Researcher: A tryptophan near the C-terminus stands out in this site on the hypersensitive response-inducing protein from Xylariales. The binder is an antibody Fv.

Target: MKFFTAITLAASASAATLERKQEPSKAISEFKAACIPHSVRCQYSFTISSGGLPGSHCSAEALGGGNLPAIGDGKCEDNSAYTWGIVSTMQDGGMRFGVTYPLNSRSNITYCHQLPASDFVVDDNGSVQTQRYAGPTEFEIKWADC

Starting Fv: VH: QVQLQESGPGLVAPSQSLSITCTVSGFLAQDYTLNWVRQPPGKGLEWLGMINFLGDTSYNSALKSRLSISKDNSKSQVFLKMNSLHTDDTARYYCARSYNRTLAYWGQGTTLTVSS VL: DIVLTQSPASLSASVGETVTITCRASGNIFDRLAWYQQKQGKSPQLLVYSTSKLVDGVPSRFSGSGSGTQYSLKINSLQPEDFGSYYCQHNYGDKWTFGGGTKLEIK

In silico complex, binder last:
């Protein structure tokens, strides 16, 4: 099994063609988004990984008053080169999430994911209502989804 | 129906500043990336810059020092500002909405002439 | 910034001929390439996206191909309505620059 990849890939012209279209994947794990009950604060957190490498943790806290707020200047703890954002998509009713990565000193690339409206719920905590994300906590982000 | 319409001053003197407005309808400017592209008479298309759904901007590196793109979502408008105009800035200026990072929806363009 | 070098700059061909326009990128753009047609006096129109995917309504005589830094647009069996200018554009990253254009004239 140790040499399967070398021999199999070398024996296939299709493998060379597939290589030309491959770019590093960006995967999100442990995605959480929630407004804190009885607080004006809301929180986001997630881990982003590239090509199966160990991930970078990213988070933000912002004022939302029970509704998840937009983030335009999100940072990550382990890799300051990542920035991220999330906004409500008024036409679709959900949120669009994006992570930006520098390609070089003058250019960036953003990978995106649409979080559908159906993945958000409102908890009724008596006198307050708070929004949270209740959808898949693991998903890929894609260039095309921007 | 997605529509974009550019409006601008038509004629401007060298060294002055340009402001062109793109008014959009059939979609919310806040939800999409909007682009500016120009075309000098008889020449090719030149990408100027964009403003994405997060409000981030990116500009053609050769023109970055003179360009500013902004939007006013409440007015359904996107703005292009360009400082220190030269006669070489004479062109037709387009705004365009992206779809899947391609420029699928274009305005008709507005002509800017930079002349004394 | 990625530079797109488009060739030829101008091309004359007869109705019924097959022509190919090329677009070379200064770095890998991972198939993030589009082709536009512009008829005189009109706004550009998107023909092809993601290298080879045709926009709905574009005739099947148009095809896009390529990978890495080398891309092409092929027009089989040219029709009179195909004359005009053609532009490639990459959209890898946040600088969406155009190639220099190809003017296609029908003999």

Modeller: That is W143, which lies against H:R101, L:R32 and L:N91. H: and L: mark the heavy and light chains, each numbered sequentially, and target residues have no prefix. All structures here are computed, and every outcome is a prediction about their interface, with nothing measured.

Researcher: The starting Fv is our first template. What does H:D31F+L:F30D+L:R32F do?

Modeller: It is predicted to impair binding, leaving no reliable pose. In the template, H:D31 in CDR-H1 hydrogen-bonds through its backbone to R96, while L:F30 in CDR-L1 only grazes E23. L:R32 forms a salt bridge with E23 and rests on W143. Phenylalanine cannot keep that bridge, a possible cost, though the mutations are not separated.

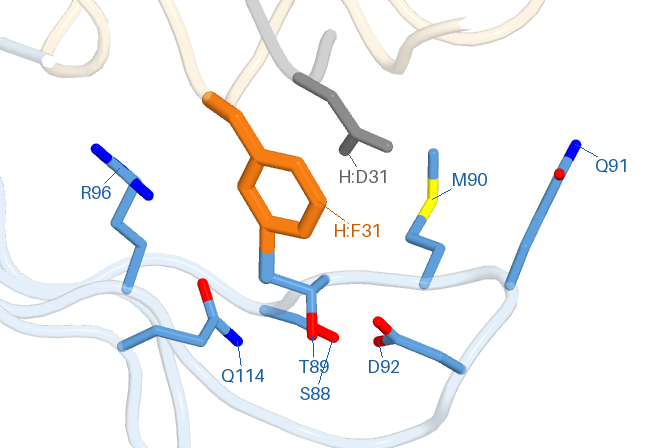
H:D31F near T89, M90 and R96, with the old side chain gray, the new one orange and target residues blue. Here and below, any dashes link polar atoms that lie close in one sampled model; a bond that most other predictions lack is treated as absent in the text.

Researcher: And H:L28S+H:N100K+L:F30D?

Modeller: Binding is predicted to improve greatly, and this becomes the template. H:S28 touches M90 as the leucine did, H:K100 in CDR-H3 brushes A144, and L:D30 skims Q22 and E23. The gains lie elsewhere: H:Q30 hydrogen-bonds to the S88 backbone, and H:D31 packs against M90 and bonds to its backbone, although H:R101 loses its bond to T110. CDR-H1 may settle more closely, but no single mutation can take the credit.

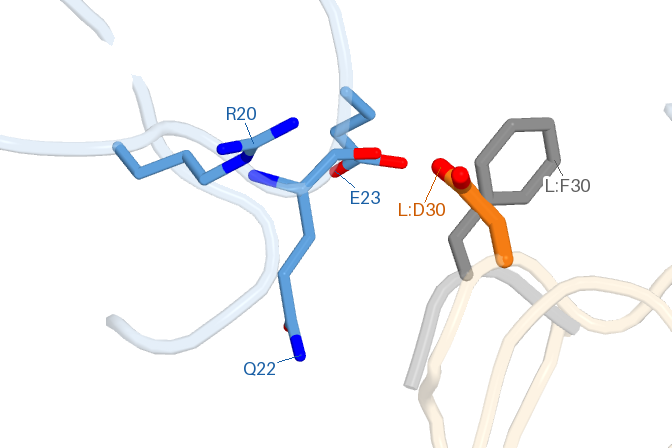
L:F30D beside R20, Q22 and E23.

Researcher: How does H:L54S+L:R32N fare?

Modeller: The pair is predicted to impair binding severely, and no dependable pose emerges. H:L54 in CDR-H2 covers the strand residues G85 and V87, and L:R32 lies against W143. Both replacements are shorter and polar, so they probably leave these nonpolar surfaces less covered.

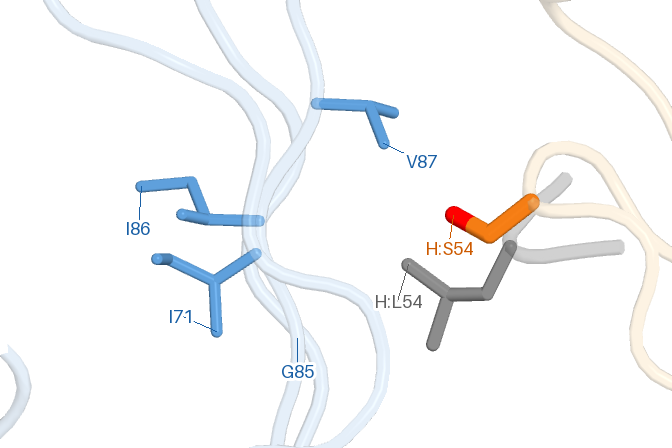
H:L54S near G85, I86 and V87.

Researcher: What about H:Q30F+L:K95W?

Modeller: Predicted binding is about unchanged, so the template stays. H:F30 gives up the glutamine's bond to S88 and its packing on M90, and just reaches V87. In CDR-L3, L:W95 trades a bond to the R106 backbone for packing against L103 and S107. As the pose shifts, H:R101 and L:Y92 gain hydrogen bonds and L:D94 loses some. Gains and losses seem to cancel.

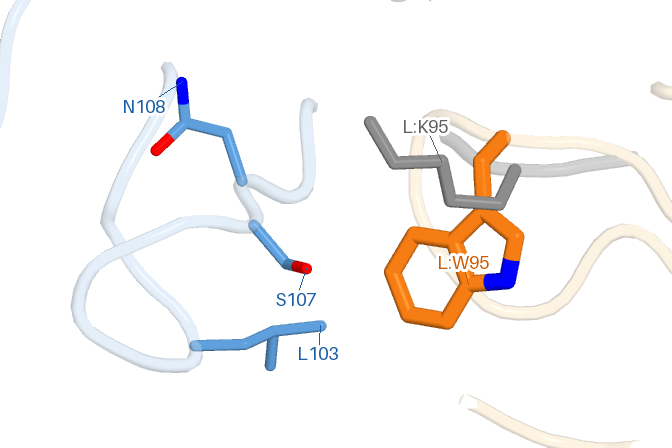
L:K95W beside L103, S107 and N108.

Researcher: What happens with H:D31W+H:K100Y+L:D30L?

Modeller: These are predicted to impair binding sharply, with no trustworthy pose. The template's H:D31 fits against T89 and M90 and hydrogen-bonds to the M90 and Q91 backbone and to R96. Tryptophan may be too bulky there. The other positions hardly touch the target, but both lose a charge and could contribute.

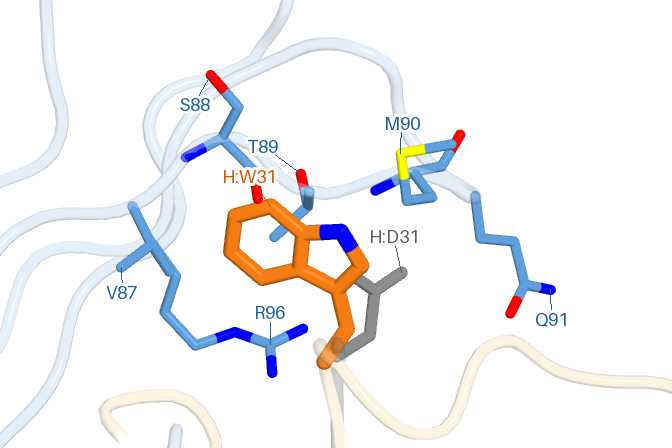
H:D31W near T89, M90, Q91 and R96.

Researcher: Take L:S50R+L:D94S.

Modeller: The prediction is heavily impaired binding and an unresolved pose. L:D94 nestles against S107 and N108, hydrogen-bonding to both, including a backbone pairing with N108. Serine keeps the backbone but lacks the carboxylate's reach and charge. L:S50 in CDR-L2 has no lasting contact, though arginine there adds bulk and charge that might also interfere.

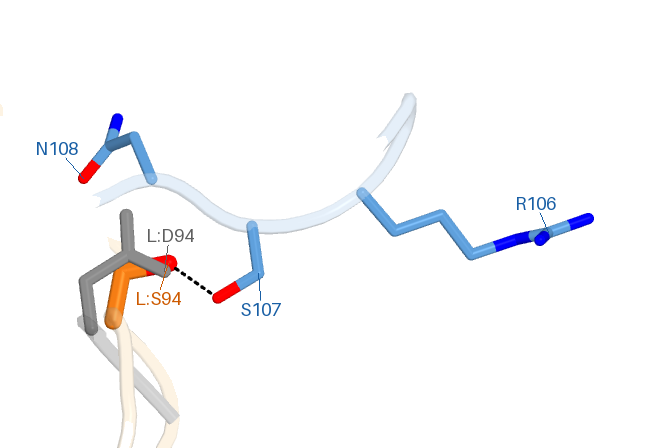
L:D94S beside R106, S107 and N108.

Researcher: And L:D31Q+L:R32V+L:G93E?

Modeller: Binding is predicted to be badly impaired, and the Fv finds no convincing placement. L:D31 has no stable contact in this template, but valine at L:32 offers W143 much less surface than arginine. L:G93 passes lightly over L103 and S107 through I109, where glutamate could crowd the strand or strain the loop.

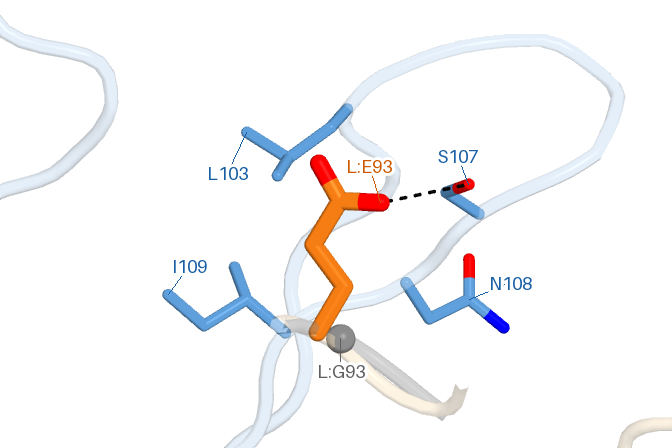
L:G93E near L103, S107, N108 and I109.

Researcher: What of H:F53L+H:L54S in CDR-H2?

Modeller: They are predicted to impair binding by a wide margin, without a reliable pose. The H:F53 ring sits against V87, R96 and C112, next to H:L54 on G85 and V87. Shrinking both plausibly removes much of the hydrophobic cover from this sheet.

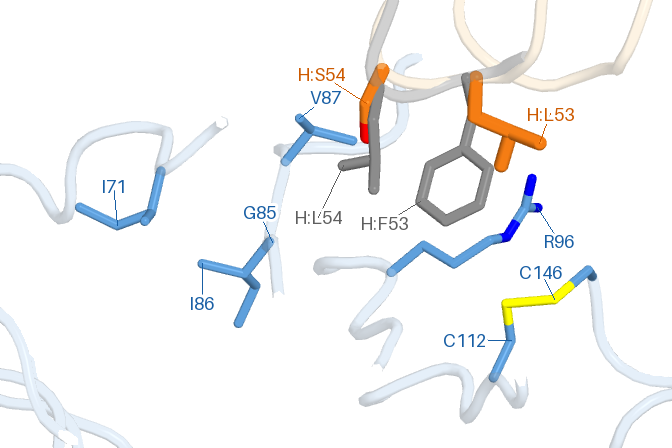
H:F53L+H:L54S near G85, V87, R96 and C112.

Researcher: How about H:Q30Y+H:Y32E+H:L54S?

Modeller: A large impairment of binding is predicted, and the pose is uncertain. The mutations remove H:Q30's amide near S88, H:Y32's hydroxyl that bonds to Q91, and the leucine over G85 and V87. H:L54S recurs in strongly impaired variants, which makes it a suspect, but it always has company.

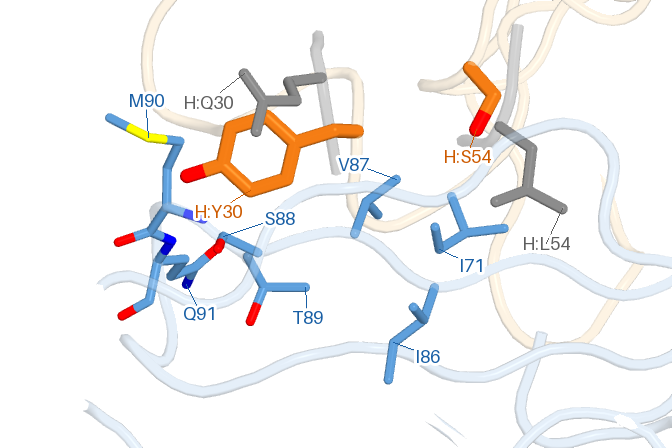
H:Q30Y and H:L54S near V87, S88, M90 and Q91.

Researcher: What does H:Y32D+L:D94V give?

Modeller: It is predicted to impair binding greatly, with no settled pose. Aspartate at H:32 is probably too short to reach Q91 as tyrosine does. Valine at L:94 cannot make side-chain hydrogen bonds to S107 or N108, so both chains may lose a polar attachment.

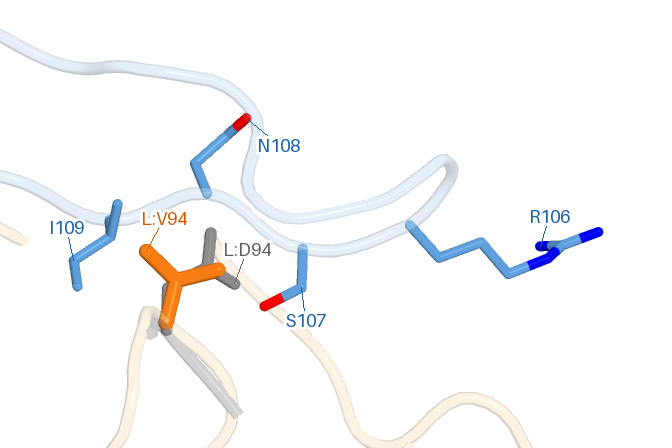
L:D94V beside R106, S107, N108 and I109.

Researcher: And H:D31Y+L:D30L+L:K95P?

Modeller: Predicted binding is severely impaired, and no pose is credible. Tyrosine replaces H:D31's snug fit by M90 and Q91, while proline removes L:K95's bond to the R106 backbone and may distort CDR-L3. This round shares L:D30L with the H:D31W round, so neither shows that a ring at H:31 is at fault, even though L:D30 only skims the target.

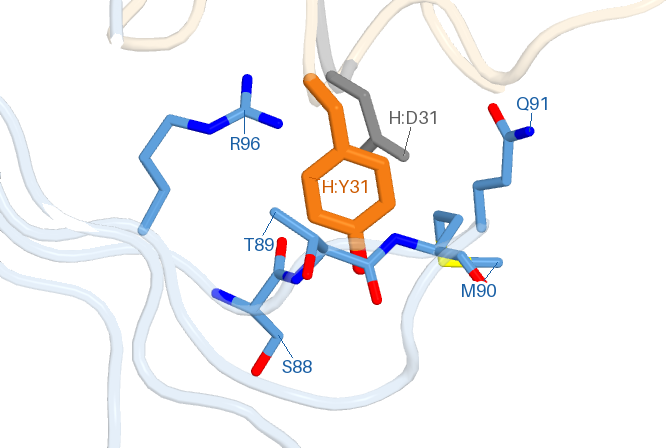
H:D31Y near T89, M90, Q91 and R96.

Researcher: What about H:D31F+L:S50L?

Modeller: This pair is predicted to improve binding and becomes the template. H:F31 packs against T89 and R96, keeping the backbone bond to R96 while giving up the aspartate's bonds to M90 and Q91. A ring can lie well along an arginine side chain. The pose shifts: H:Q30 now meets T89 and bonds to the M90 backbone, and H:T33 bonds to the C146 backbone. Packing is lost between H:S28 and M90, H:F53 and V87, and L:N91 and W143.

L:50 has no steady contact as either residue, so H:F31 is the likelier contributor, though it is not isolated. With both H:D31F and L:F30D now in the template, suspicion for the first round falls on L:R32F.

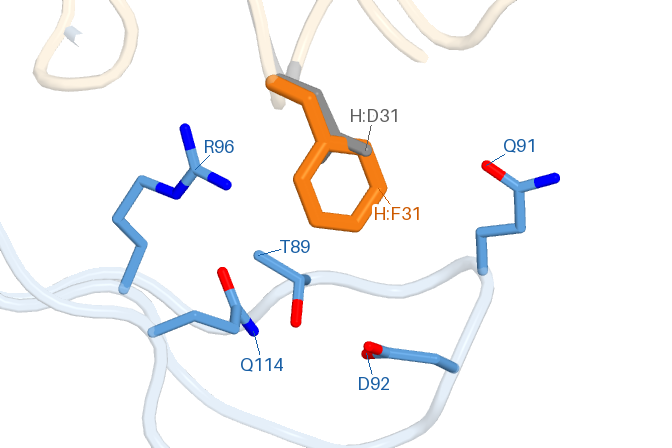
H:D31F beside T89, Q91 and R96.

Researcher: How does H:N52H+H:Y99L+H:R101F do?

Modeller: It is predicted to impair binding drastically, leaving the pose undetermined. H:R101 in CDR-H3 lies along W143 and A144, and a rigid ring may not follow the path of that long, flexible side chain. H:N52 only grazes T110 and H:Y99 has no persistent contact, though either might support loop shape.

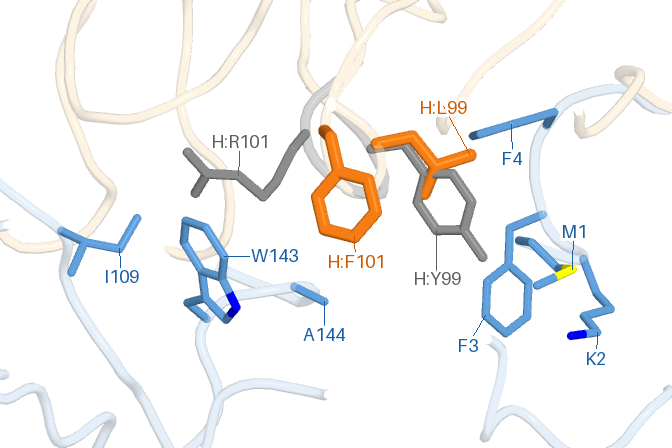
H:R101F and H:Y99L near I109, W143 and A144.

Researcher: And H:Y99D+H:A104D+L:D31G?

Modeller: Here binding is predicted to be strongly impaired, with no reliable pose. None of these positions holds a steady target contact, so the contacts do not explain it. The added negative charges might disturb CDR-H3.

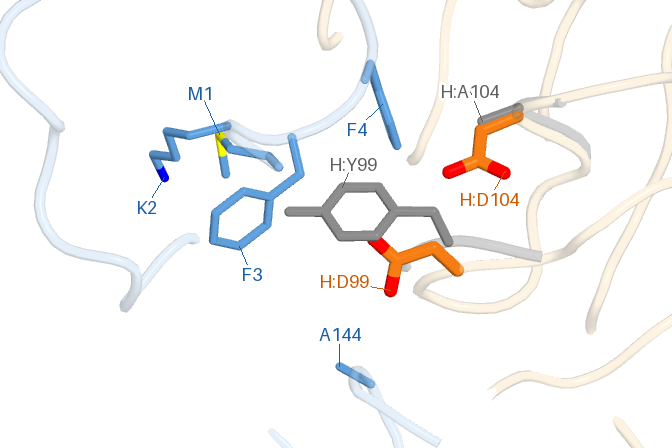
H:Y99D and H:A104D with the target's N-terminal residues and A144.

Researcher: What comes of H:Q30T+L:L50S+L:Y92F?

Modeller: The combination is predicted to impair binding markedly. The shorter H:T30 loses glutamine's packing on T89 and its bond to the M90 backbone. L:F92 still meets L103 as the tyrosine did, and L:50 still makes no regular contact. In the shifted pose H:F53 regains V87, but H:F31 leaves R96 and H:L54 leaves I86. A loosened CDR-H1 is a plausible cause, although reverting L:50 may matter too.

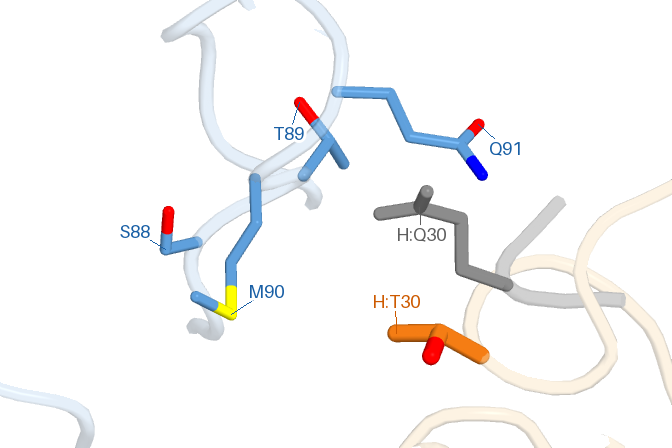
H:Q30T beside S88, T89, M90 and Q91.

Researcher: What about H:F31H+L:G93L?

Modeller: Much impaired binding is the prediction. The more polar H:H31 rests on V87 instead of T89 and R96, and L:L93 loses glycine's light touch on the target around L103 and W143. The pose moves, and although H:R101 picks up C146, H:Q30 loses T89 and M90, and H:T33 loses C146. Either histidine's fit or leucine's bulk could drive that shift.

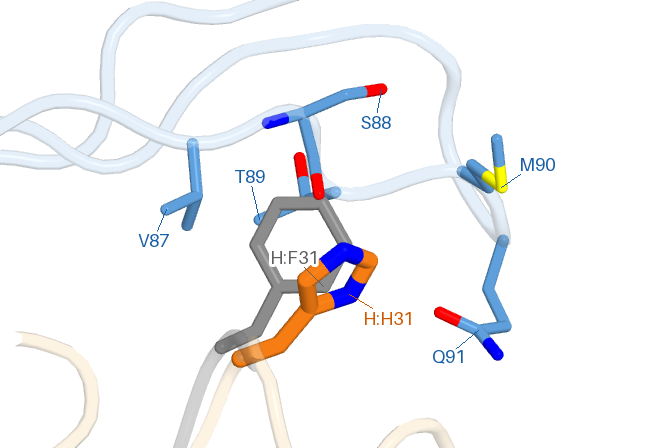
H:F31H near V87, T89 and M90.

Researcher: And L:D31E+L:D94G?

Modeller: They are predicted to impair binding substantially, and no clear pose remains. L:D31E is a conservative change at a position without steady contact. Glycine at L:94 removes the side chain that fits against S107 and N108 and may loosen the backbone pairing, making it the more probable cause.

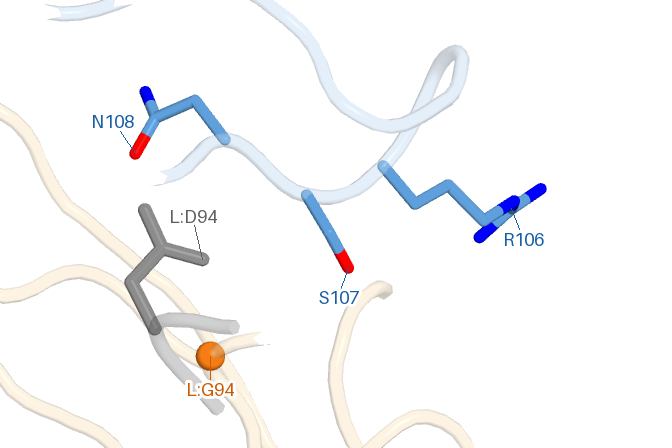
L:D94G beside R106, S107 and N108.

Researcher: Which design is best overall?

Modeller: The template carrying H:L28S+H:D31F+H:N100K+L:F30D+L:S50L. It is predicted to improve binding greatly over the start, with moderate confidence in its interface.

Its sequence: VH: QVQLQESGPGLVAPSQSLSITCTVSGFSAQFYTLNWVRQPPGKGLEWLGMINFLGDTSYNSALKSRLSISKDNSKSQVFLKMNSLHTDDTARYYCARSYKRTLAYWGQGTTLTVSS VL: DIVLTQSPASLSASVGETVTITCRASGNIDDRLAWYQQKQGKSPQLLVYLTSKLVDGVPSRFSGSGSGTQYSLKINSLQPEDFGSYYCQHNYGDKWTFGGGTKLEIK

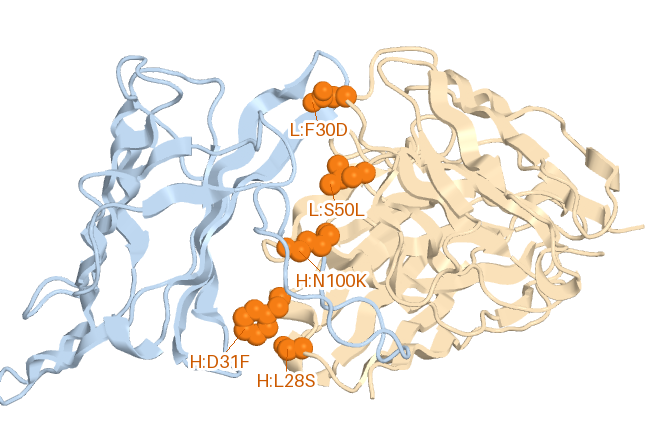
The whole final complex, with the target pale blue, the binder pale orange and side chains that differ from the start as orange spheres.

Researcher: So what does this target want from a binder?

Modeller: The predictions favor hydrophobic cover on its strands: H:F31 against T89 and R96, H:F53 against R96, F97 and C112, and H:L54 over G85 and I86. They favor the long arginines H:R101 and L:R32 against W143, and an aromatic ring at L:92 on L103. Polar groups reach the target's backbone, with H:Q30 at M90, H:T33 at C146 and L:D94 at N108.

They argue against shrinking the CDR-H2 hydrophobes, replacing those arginines or L:D94, putting acids at H:32 and enlarging L:G93. Positions with little contact are not automatically safe to change either. Since the mutations always come in groups, each preference at a single position remains an inference.